The target is a bacterial antibiotic biosynthesis monooxygenase, or possibly one domain of it. Its site combines helical surfaces, nonpolar strand residues and a loop.

Target sequence: MAHTQQVDLIFRYKVKDGMDDIFQNYLDIVLALVQEKEPYVLEYSIFKQADGSYLQHERYINEDAVVQHLNVTAEGQKYFHLAADILDVMAVGETNAEFWKQFEGPHFVRYSRLHQLQRA

Starting binder, a 124-residue nanobody: EVQLVESGGRLVRTGGSLRLSCAASGFTFSRRSMGWFRQAPGKEREVVAAIDANGGLTWHADFVKGRFTISRDNAKNTVYLQMNSLKPEDTAVYYCAAESYFIFSLKAEDFQYWGQGTQVTVSS

Structure prediction before any mutation:
Amino acid sequence: MAHTQQVDLIFRYKVKDGMDDIFQNYLDIVLALVQEKEPYVLEYSIFKQADGSYLQHERYINEDAVVQHLNVTAEGQKYFHLAADILDVMAVGETNAEFWKQFEGPHFVRYSRLHQLQRA
Amino acid sequence: EVQLVESGGRLVRTGGSLRLSCAASGFTFSRRSMGWFRQAPGKEREVVAAIDANGGLTWHADFVKGRFTISRDNAKNTVYLQMNSLKPEDTAVYYCAAESYFIFSLKAEDFQYWGQGTQVTVSS
Repeated sequence: MAHTQQVDLIFRYKVKDGMDDIFQNYLDIVLALVQEKEPYVLEYSIFKQADGSYLQHERYINEDAVVQHLNVTAEGQKYFHLAADILDVMAVGETNAEFWKQFEGPHFVRYSRLHQLQRA
Repeated sequence: EVQLVESGGRLVRTGGSLRLSCAASGFTFSRRSMGWFRQAPGKEREVVAAIDANGGLTWHADFVKGRFTISRDNAKNTVYLQMNSLKPEDTAVYYCAAESYFIFSLKAEDFQYWGQGTQVTVSS
């Protein structure tokens, strides 16, 4: 059986004017928690475009790991919610459509895995 | 069968107080930010207050700051709006609305589920 239970969340967002310090609090709290407490988070990468927008790529071993991340990092997530305006959220590789209903919204899109080629 | 059902709207005198409630069902309430919006006749719907899923982050519009307080009880799947020092300009239909956990937005288009509204009328 070759299919992975891995799921990725991809966020595009902008940090609100005047909220850079609040956004940094989010990064300080959450990146430390991911590193120290969350071995089920396989990737946590944040990229910035020249126009000031961000792309954030999170990779999880499975859908349950997404919930664990949200619970563990809840305090840090408050700063993200205050500091950022979400443009898009994509769940990539979803396997349980019922699970993702709890996150549905106008900016949320889901993709099932069709193929994966991954180096060992 | 998502439902948001507002209650508590009525006629009150200027300076009075009123508490609105919104009972939620058919979705995972504890995962969603909630908001109260209002719409007066002939005006655009406007955000009044918002609260994140855990209740730790709240926001109130400047025109109600110090007078209105949003709160939630996740055990009862209910969000509240305590309205004090009411003014005639607070007369409107008040709507409860739900947004995803990933988003804490003040924009109406970012809210997926909406209640039917409850009328608040403040007499002079």

Numbering is sequential along each chain and follows no antibody scheme. All structures and binding outcomes here come from computation, not from measurement. Each candidate carries one or two swaps in the binder and is compared with the reference, the best design so far.

## Candidate 1

R32G removes an arginine that hydrogen-bonds to the backbone of target Lys101 and Glu104, and F104S removes a ring resting on target His81. This pair is predicted to weaken the interaction greatly. No reliable complex emerges, which could reflect either loss or both.

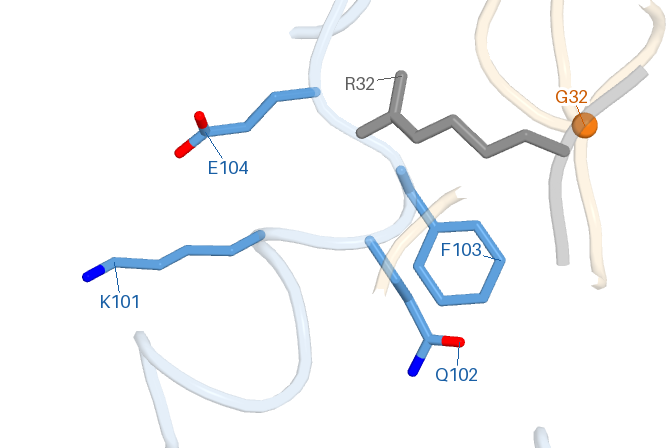
R32G near target Lys101 and Glu104, with the old side chain gray, the new one orange and target residues blue. Each close-up shows one of several predicted models, with close polar atoms joined by dashes; only those that persist from model to model count as bonds in the text.

## Candidate 2

R31I replaces an arginine that lies against target Gln102 and hydrogen-bonds to it, while F104L changes the ring on target His81. Against the reference, the pair likely loses on predicted binding by a wide margin. The binder cannot be placed with confidence, so contacts offer no explanation.

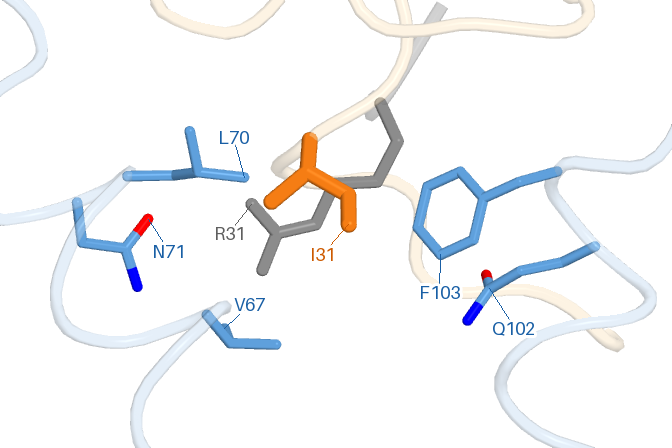
R31I beside target Val67, Asn71 and Gln102.

## Candidate 3

R31F replaces the same partner of target Gln102, and E109I changes a glutamate that grazes target Pro106. Predicted affinity stays about as it is, and neither swap is kept. Phe31 meets target Val67, Gln102 and Phe103, binder Thr28 gains a hydrogen bond to Gln102, and Ile109 remains peripheral. The new contacts may offset the arginine's lost bond.

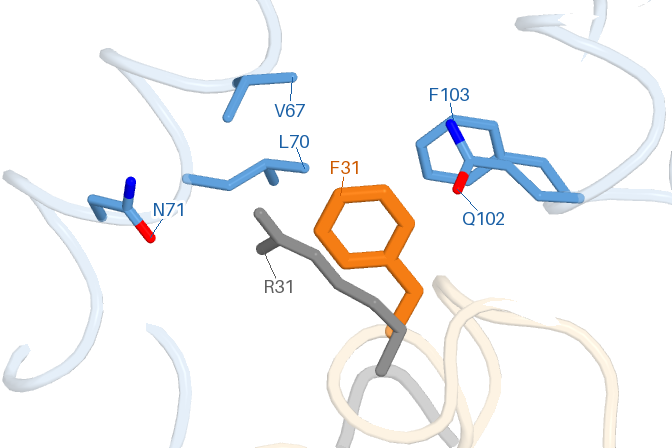
R31F among target Val67, Gln102 and Phe103.

## Candidate 4

D52E lengthens an aspartate that scarcely reaches target Lys78, and I103Y replaces an isoleucine lying against target Ile86 and His107. Given these swaps, modelled binding rises, and the candidate becomes the reference.

Glu52 lies against target Lys78 and His81 and hydrogen-bonds to the histidine, plausibly because an extra methylene extends its reach. Tyr103 keeps the isoleucine's partners, and binder Tyr113 gains a hydrogen bond to target Glu104. Neither swap can be credited alone.

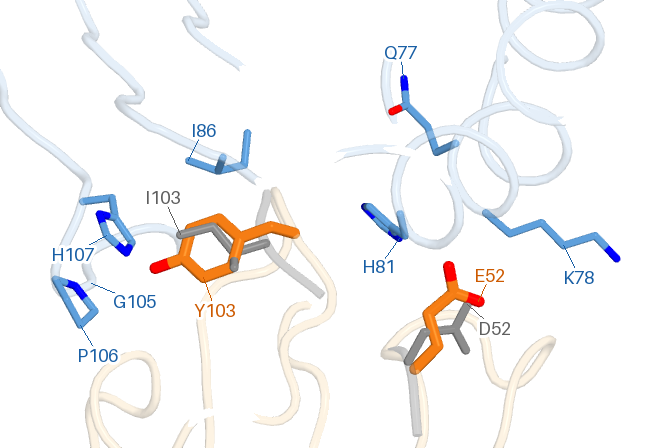
D52E and I103Y with target Lys78, His81, Ile86 and His107.

## Candidate 5

R31G deletes a side chain that, in the current reference, hydrogen-bonds to target Asn71. With R31G, predicted binding weakens sharply, and no dependable binding mode is found. Since phenylalanine was tolerated here, lost bulk or added loop flexibility is a likelier cause than lost charge.

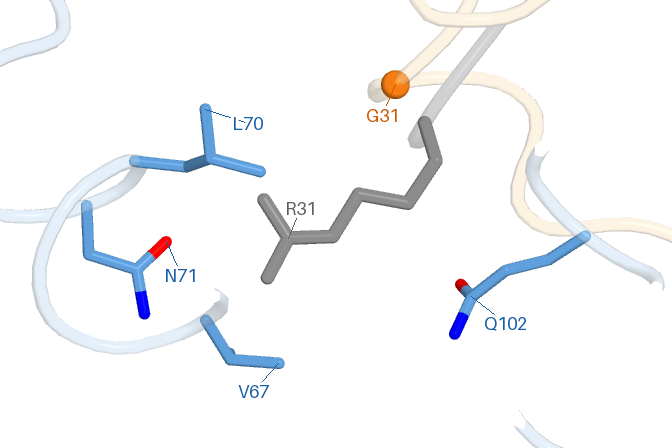
R31G near target Val67, Asn71 and Gln102.

## Candidate 6

Q112L changes a CDR3 glutamine that rests on target Gly105. The Q112L form is predicted to grip the target more tightly and is carried forward. Leu112 covers target Glu104 as well as Gly105, and binder Tyr103 gains a hydrogen bond to the backbone of target Pro106. Leucine probably fits the nonpolar parts of this loop better than an amide does.

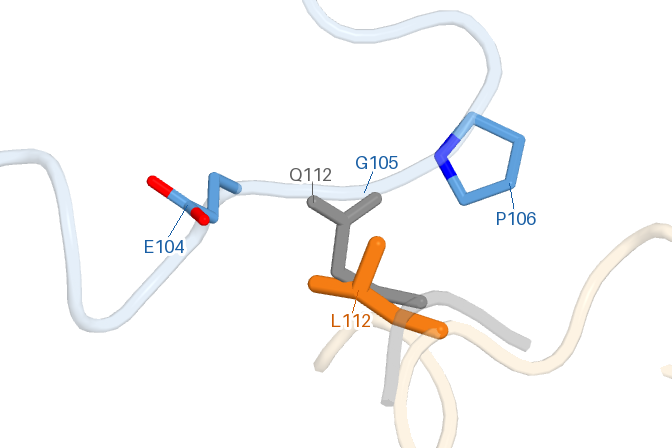
Q112L beside target Glu104, Gly105 and Pro106.

## Candidate 7

R31F replaces the arginine bonded to target Asn71, and N54F replaces a CDR2 asparagine sitting on target Ala74. Together they weaken the computed interaction and are set aside. Phe31 again meets target Val67, Gln102 and Phe103, but Phe54 only brushes target Asn71. The two rings may compete for room along the same helix.

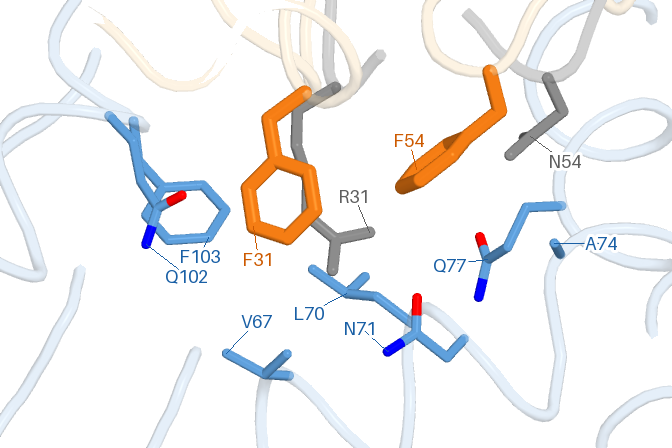
R31F and N54F with target Val67, Asn71, Ala74 and Phe103.

## Candidate 8

S33N changes a serine with no stable target contact, while N54F again replaces the asparagine on target Ala74. Against the reference, this pair is predicted to win on binding by a large margin, and it becomes the new reference.

Phe54 now settles on target Leu70 and Asn71, while Asn33 just reaches target His81. Binder Arg31 gains contact with target Val67 and moves its hydrogen bond from Asn71 to Gln102. Binder Tyr103 trades a backbone bond to target Pro106 for one to His107. Burying the new ring against leucine may help, but N54F also appears in the previous candidate, so any benefit seems to depend on binder positions 31 and 33.

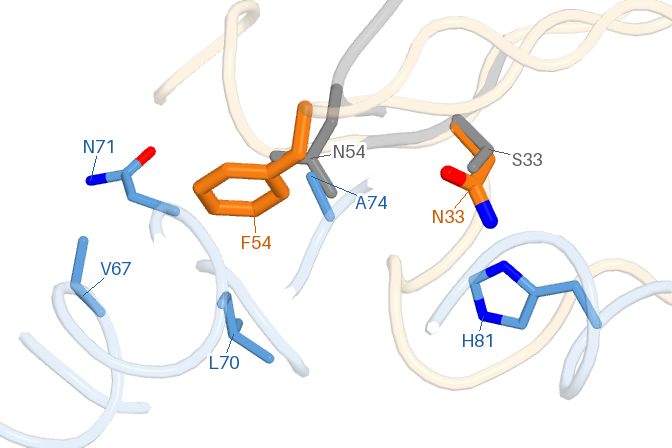
S33N and N54F near target Leu70, Asn71 and His81, with the earlier binder laid onto the candidate's pose.

## Candidate 9

R31M replaces the arginine that now contacts target Val67 and hydrogen-bonds to Gln102. The swap leaves expected affinity roughly as it is, and the reference stands. Met31 lies against target Gln102 and Phe103, while other contacts come and go across the interface. A long, flexible side chain apparently serves here without a charge.

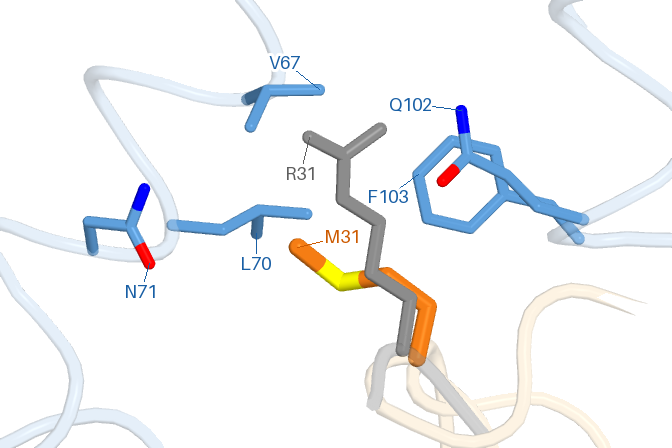
R31M among target Val67, Gln102 and Phe103.

## Candidate 10

R31I changes the arginine on target Val67 and Gln102, and S100H enlarges a serine that touches target Phe103 and hydrogen-bonds to its backbone. Given both swaps, computed binding drops steeply. No trustworthy pose results. Histidine may crowd the serine's niche, or branched isoleucine may suit position 31 poorly.

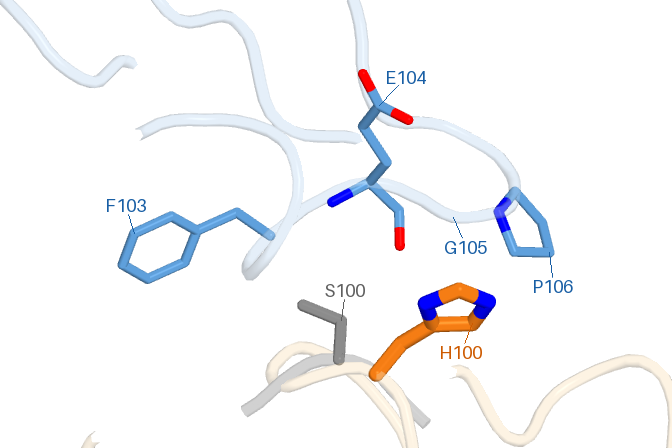
S100H beside target Phe103, Glu104 and Gly105.

## Candidate 11

R31W replaces the arginine on target Val67 and Gln102, and E52S shortens the glutamate that engages target Lys78 and His81. With these swaps, modelled binding weakens greatly. Trp31 meets target Leu70, Gln102 and Phe103, Ser52 hardly reaches His81, and binder Phe54 leaves target Leu70 and Asn71. Tryptophan may displace Phe54, and serine seems too short to stand in for glutamate.

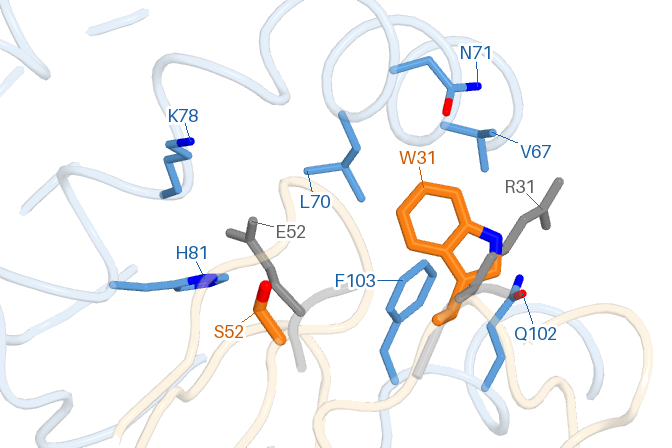
R31W and E52S with target Leu70, Lys78, His81 and Gln102.

## Candidate 12

E52D shortens the glutamate bonded to target His81, and F54R replaces the ring on target Leu70 and Asn71. This form is expected to grip the target far less tightly. Asp52 only skims target Lys78, Arg54 lies on target Ala74, and binder Tyr103 loses its bonds to the target backbone. Shorter reach and a charge in place of a nonpolar ring may both contribute.

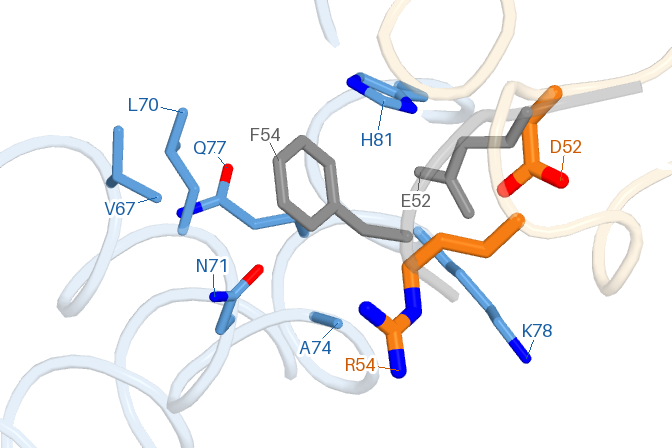
E52D and F54R with target Leu70, Ala74, Lys78 and His81.

## Candidate 13

E52D again alters the partner of target Lys78 and His81. Y103I removes a tyrosine that rests on target Ile86 and Gly105 and bonds to the backbone of His107 and Phe108. The pair is predicted to weaken the interaction severely.

Asp52 makes only glancing contacts, Ile103 touches target Ile86 and His107 without hydrogen bonds, and binder Phe54 slips from target Leu70 and Asn71 to Ala74. This suggests that Glu52, Tyr103 or both help hold the binder where Phe54 can reach the leucine.

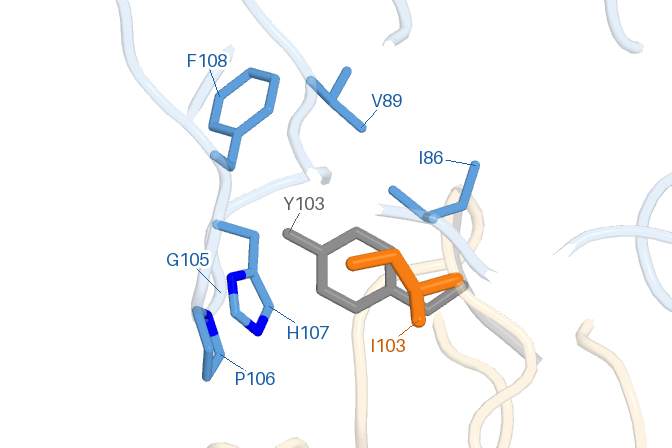
Y103I near target Ile86, His107 and Phe108.

## Candidate 14

R32Y replaces an arginine that hydrogen-bonds to the backbone of target Lys101, Gln102 and Glu104. Against the reference, R32Y likely ties on predicted binding, and it is not retained. Tyr32 leans on target Gln102 without those bonds. The contacts do not readily explain the tie, though ring packing may partly compensate.

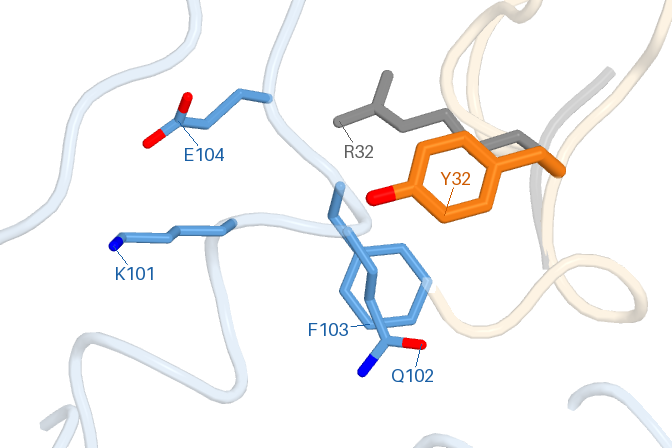
R32Y beside target Lys101, Gln102 and Glu104.

## Candidate 15

F102R replaces a ring nestled among target Leu9, Phe11, Val89, Phe103 and Phe108, and F104L changes the ring on target His81. These swaps greatly reduce predicted affinity. The binder has no convincing placement. Burying a charge in such a hydrophobic pocket is probably costly, although F104L may share responsibility.

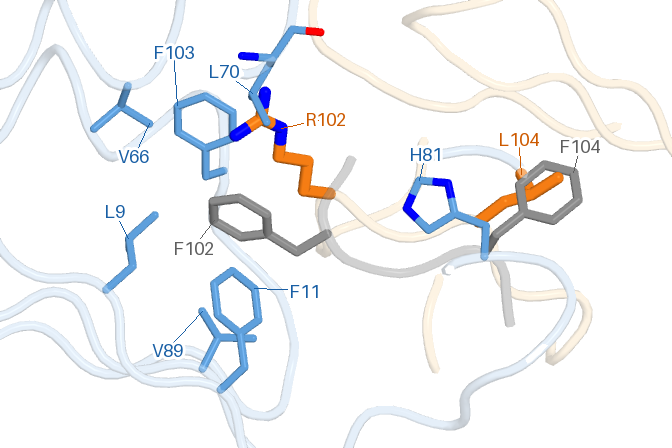
F102R and F104L near target Leu9, Phe11, His81 and Val89, with the candidate laid onto the earlier design's pose.

## Candidate 16

G55K adds a side chain to a glycine that grazes target Ala74, and L57R replaces a leucine lying on target Lys78 and Leu82. Given this pair, modelled binding falls a long way. The complex is too uncertain to assign contacts. Repulsion from target Lys78, lost nonpolar packing or strain in the CDR2 turn could each play a part.

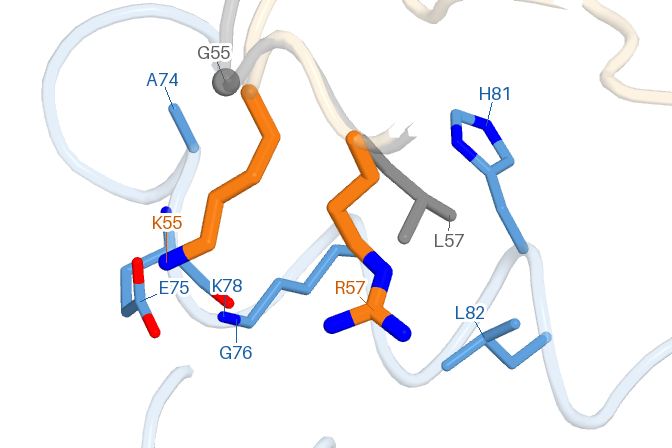
G55K and L57R near target Ala74, Lys78 and Leu82, with the candidate laid onto the earlier design's pose.

## Candidate 17

F54K replaces the ring on target Leu70 and Asn71, and Y103I removes the tyrosine bonded to the backbone of target His107 and Phe108. With both swaps, computed binding weakens sharply. Lys54 only brushes target Asn71 and Ala74, while Ile103 rests on target Ile86 and His107. The likely cost is a combination of lost helix packing and lost hydrogen bonds.

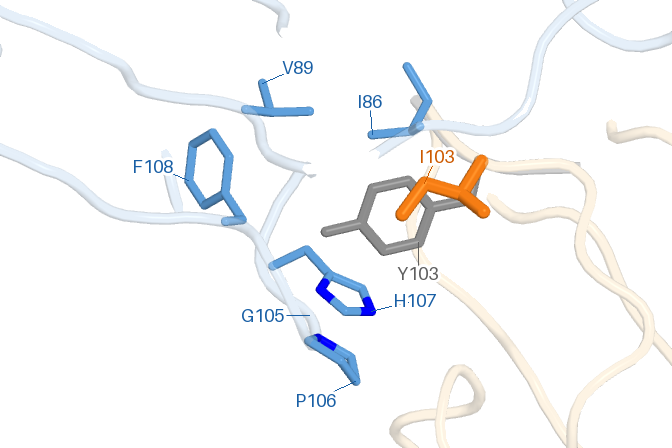
Y103I with target Ile86, Gly105, His107 and Phe108.

## The final design and what the predictions favor

Candidate 8 is the best design overall. It carries S33N, D52E, N54F, I103Y and Q112L, has a confidently modelled interface, and is predicted to bind far better than the starting nanobody.

Final sequence: EVQLVESGGRLVRTGGSLRLSCAASGFTFSRRNMGWFRQAPGKEREVVAAIEAFGGLTWHADFVKGRFTISRDNAKNTVYLQMNSLKPEDTAVYYCAAESYFYFSLKAEDFLYWGQGTQVTVSS

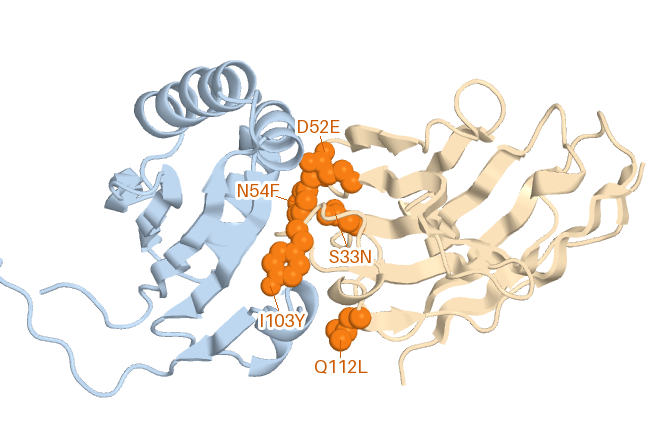
The whole final complex, with the target pale blue, the binder pale orange and side chains that differ from the start as orange spheres.

The predictions favor an aromatic CDR3 core. Binder Phe102 fills the hydrophobic pocket, Tyr101 and Phe104 contact target His81, and Tyr103 combines packing on target Ile86 with bonds to the target backbone. Small Ser100 and nonpolar Leu112 of the binder sit against target Phe103 and Glu104, respectively.

In CDR2, they favor a glutamate at 52 long enough to reach target Lys78 and His81, a leucine at 57 against target Leu82, and a phenylalanine at 54 on target Leu70, the last in the company of binder Asn33. In CDR1, a long side chain at 31 seems to matter more than charge, since methionine matches arginine, and position 32 accepts arginine or tyrosine.

The predictions argue against glycine at binder position 31, or a ring there alongside Phe54. They also disfavor shortening residue 52, enlarging residue 100, removing the rings at 102 to 104, and adding positive charge at 54, 55 or 57. Apart from the glycine result, these cautions rest on paired swaps and apply most securely to the combinations tried.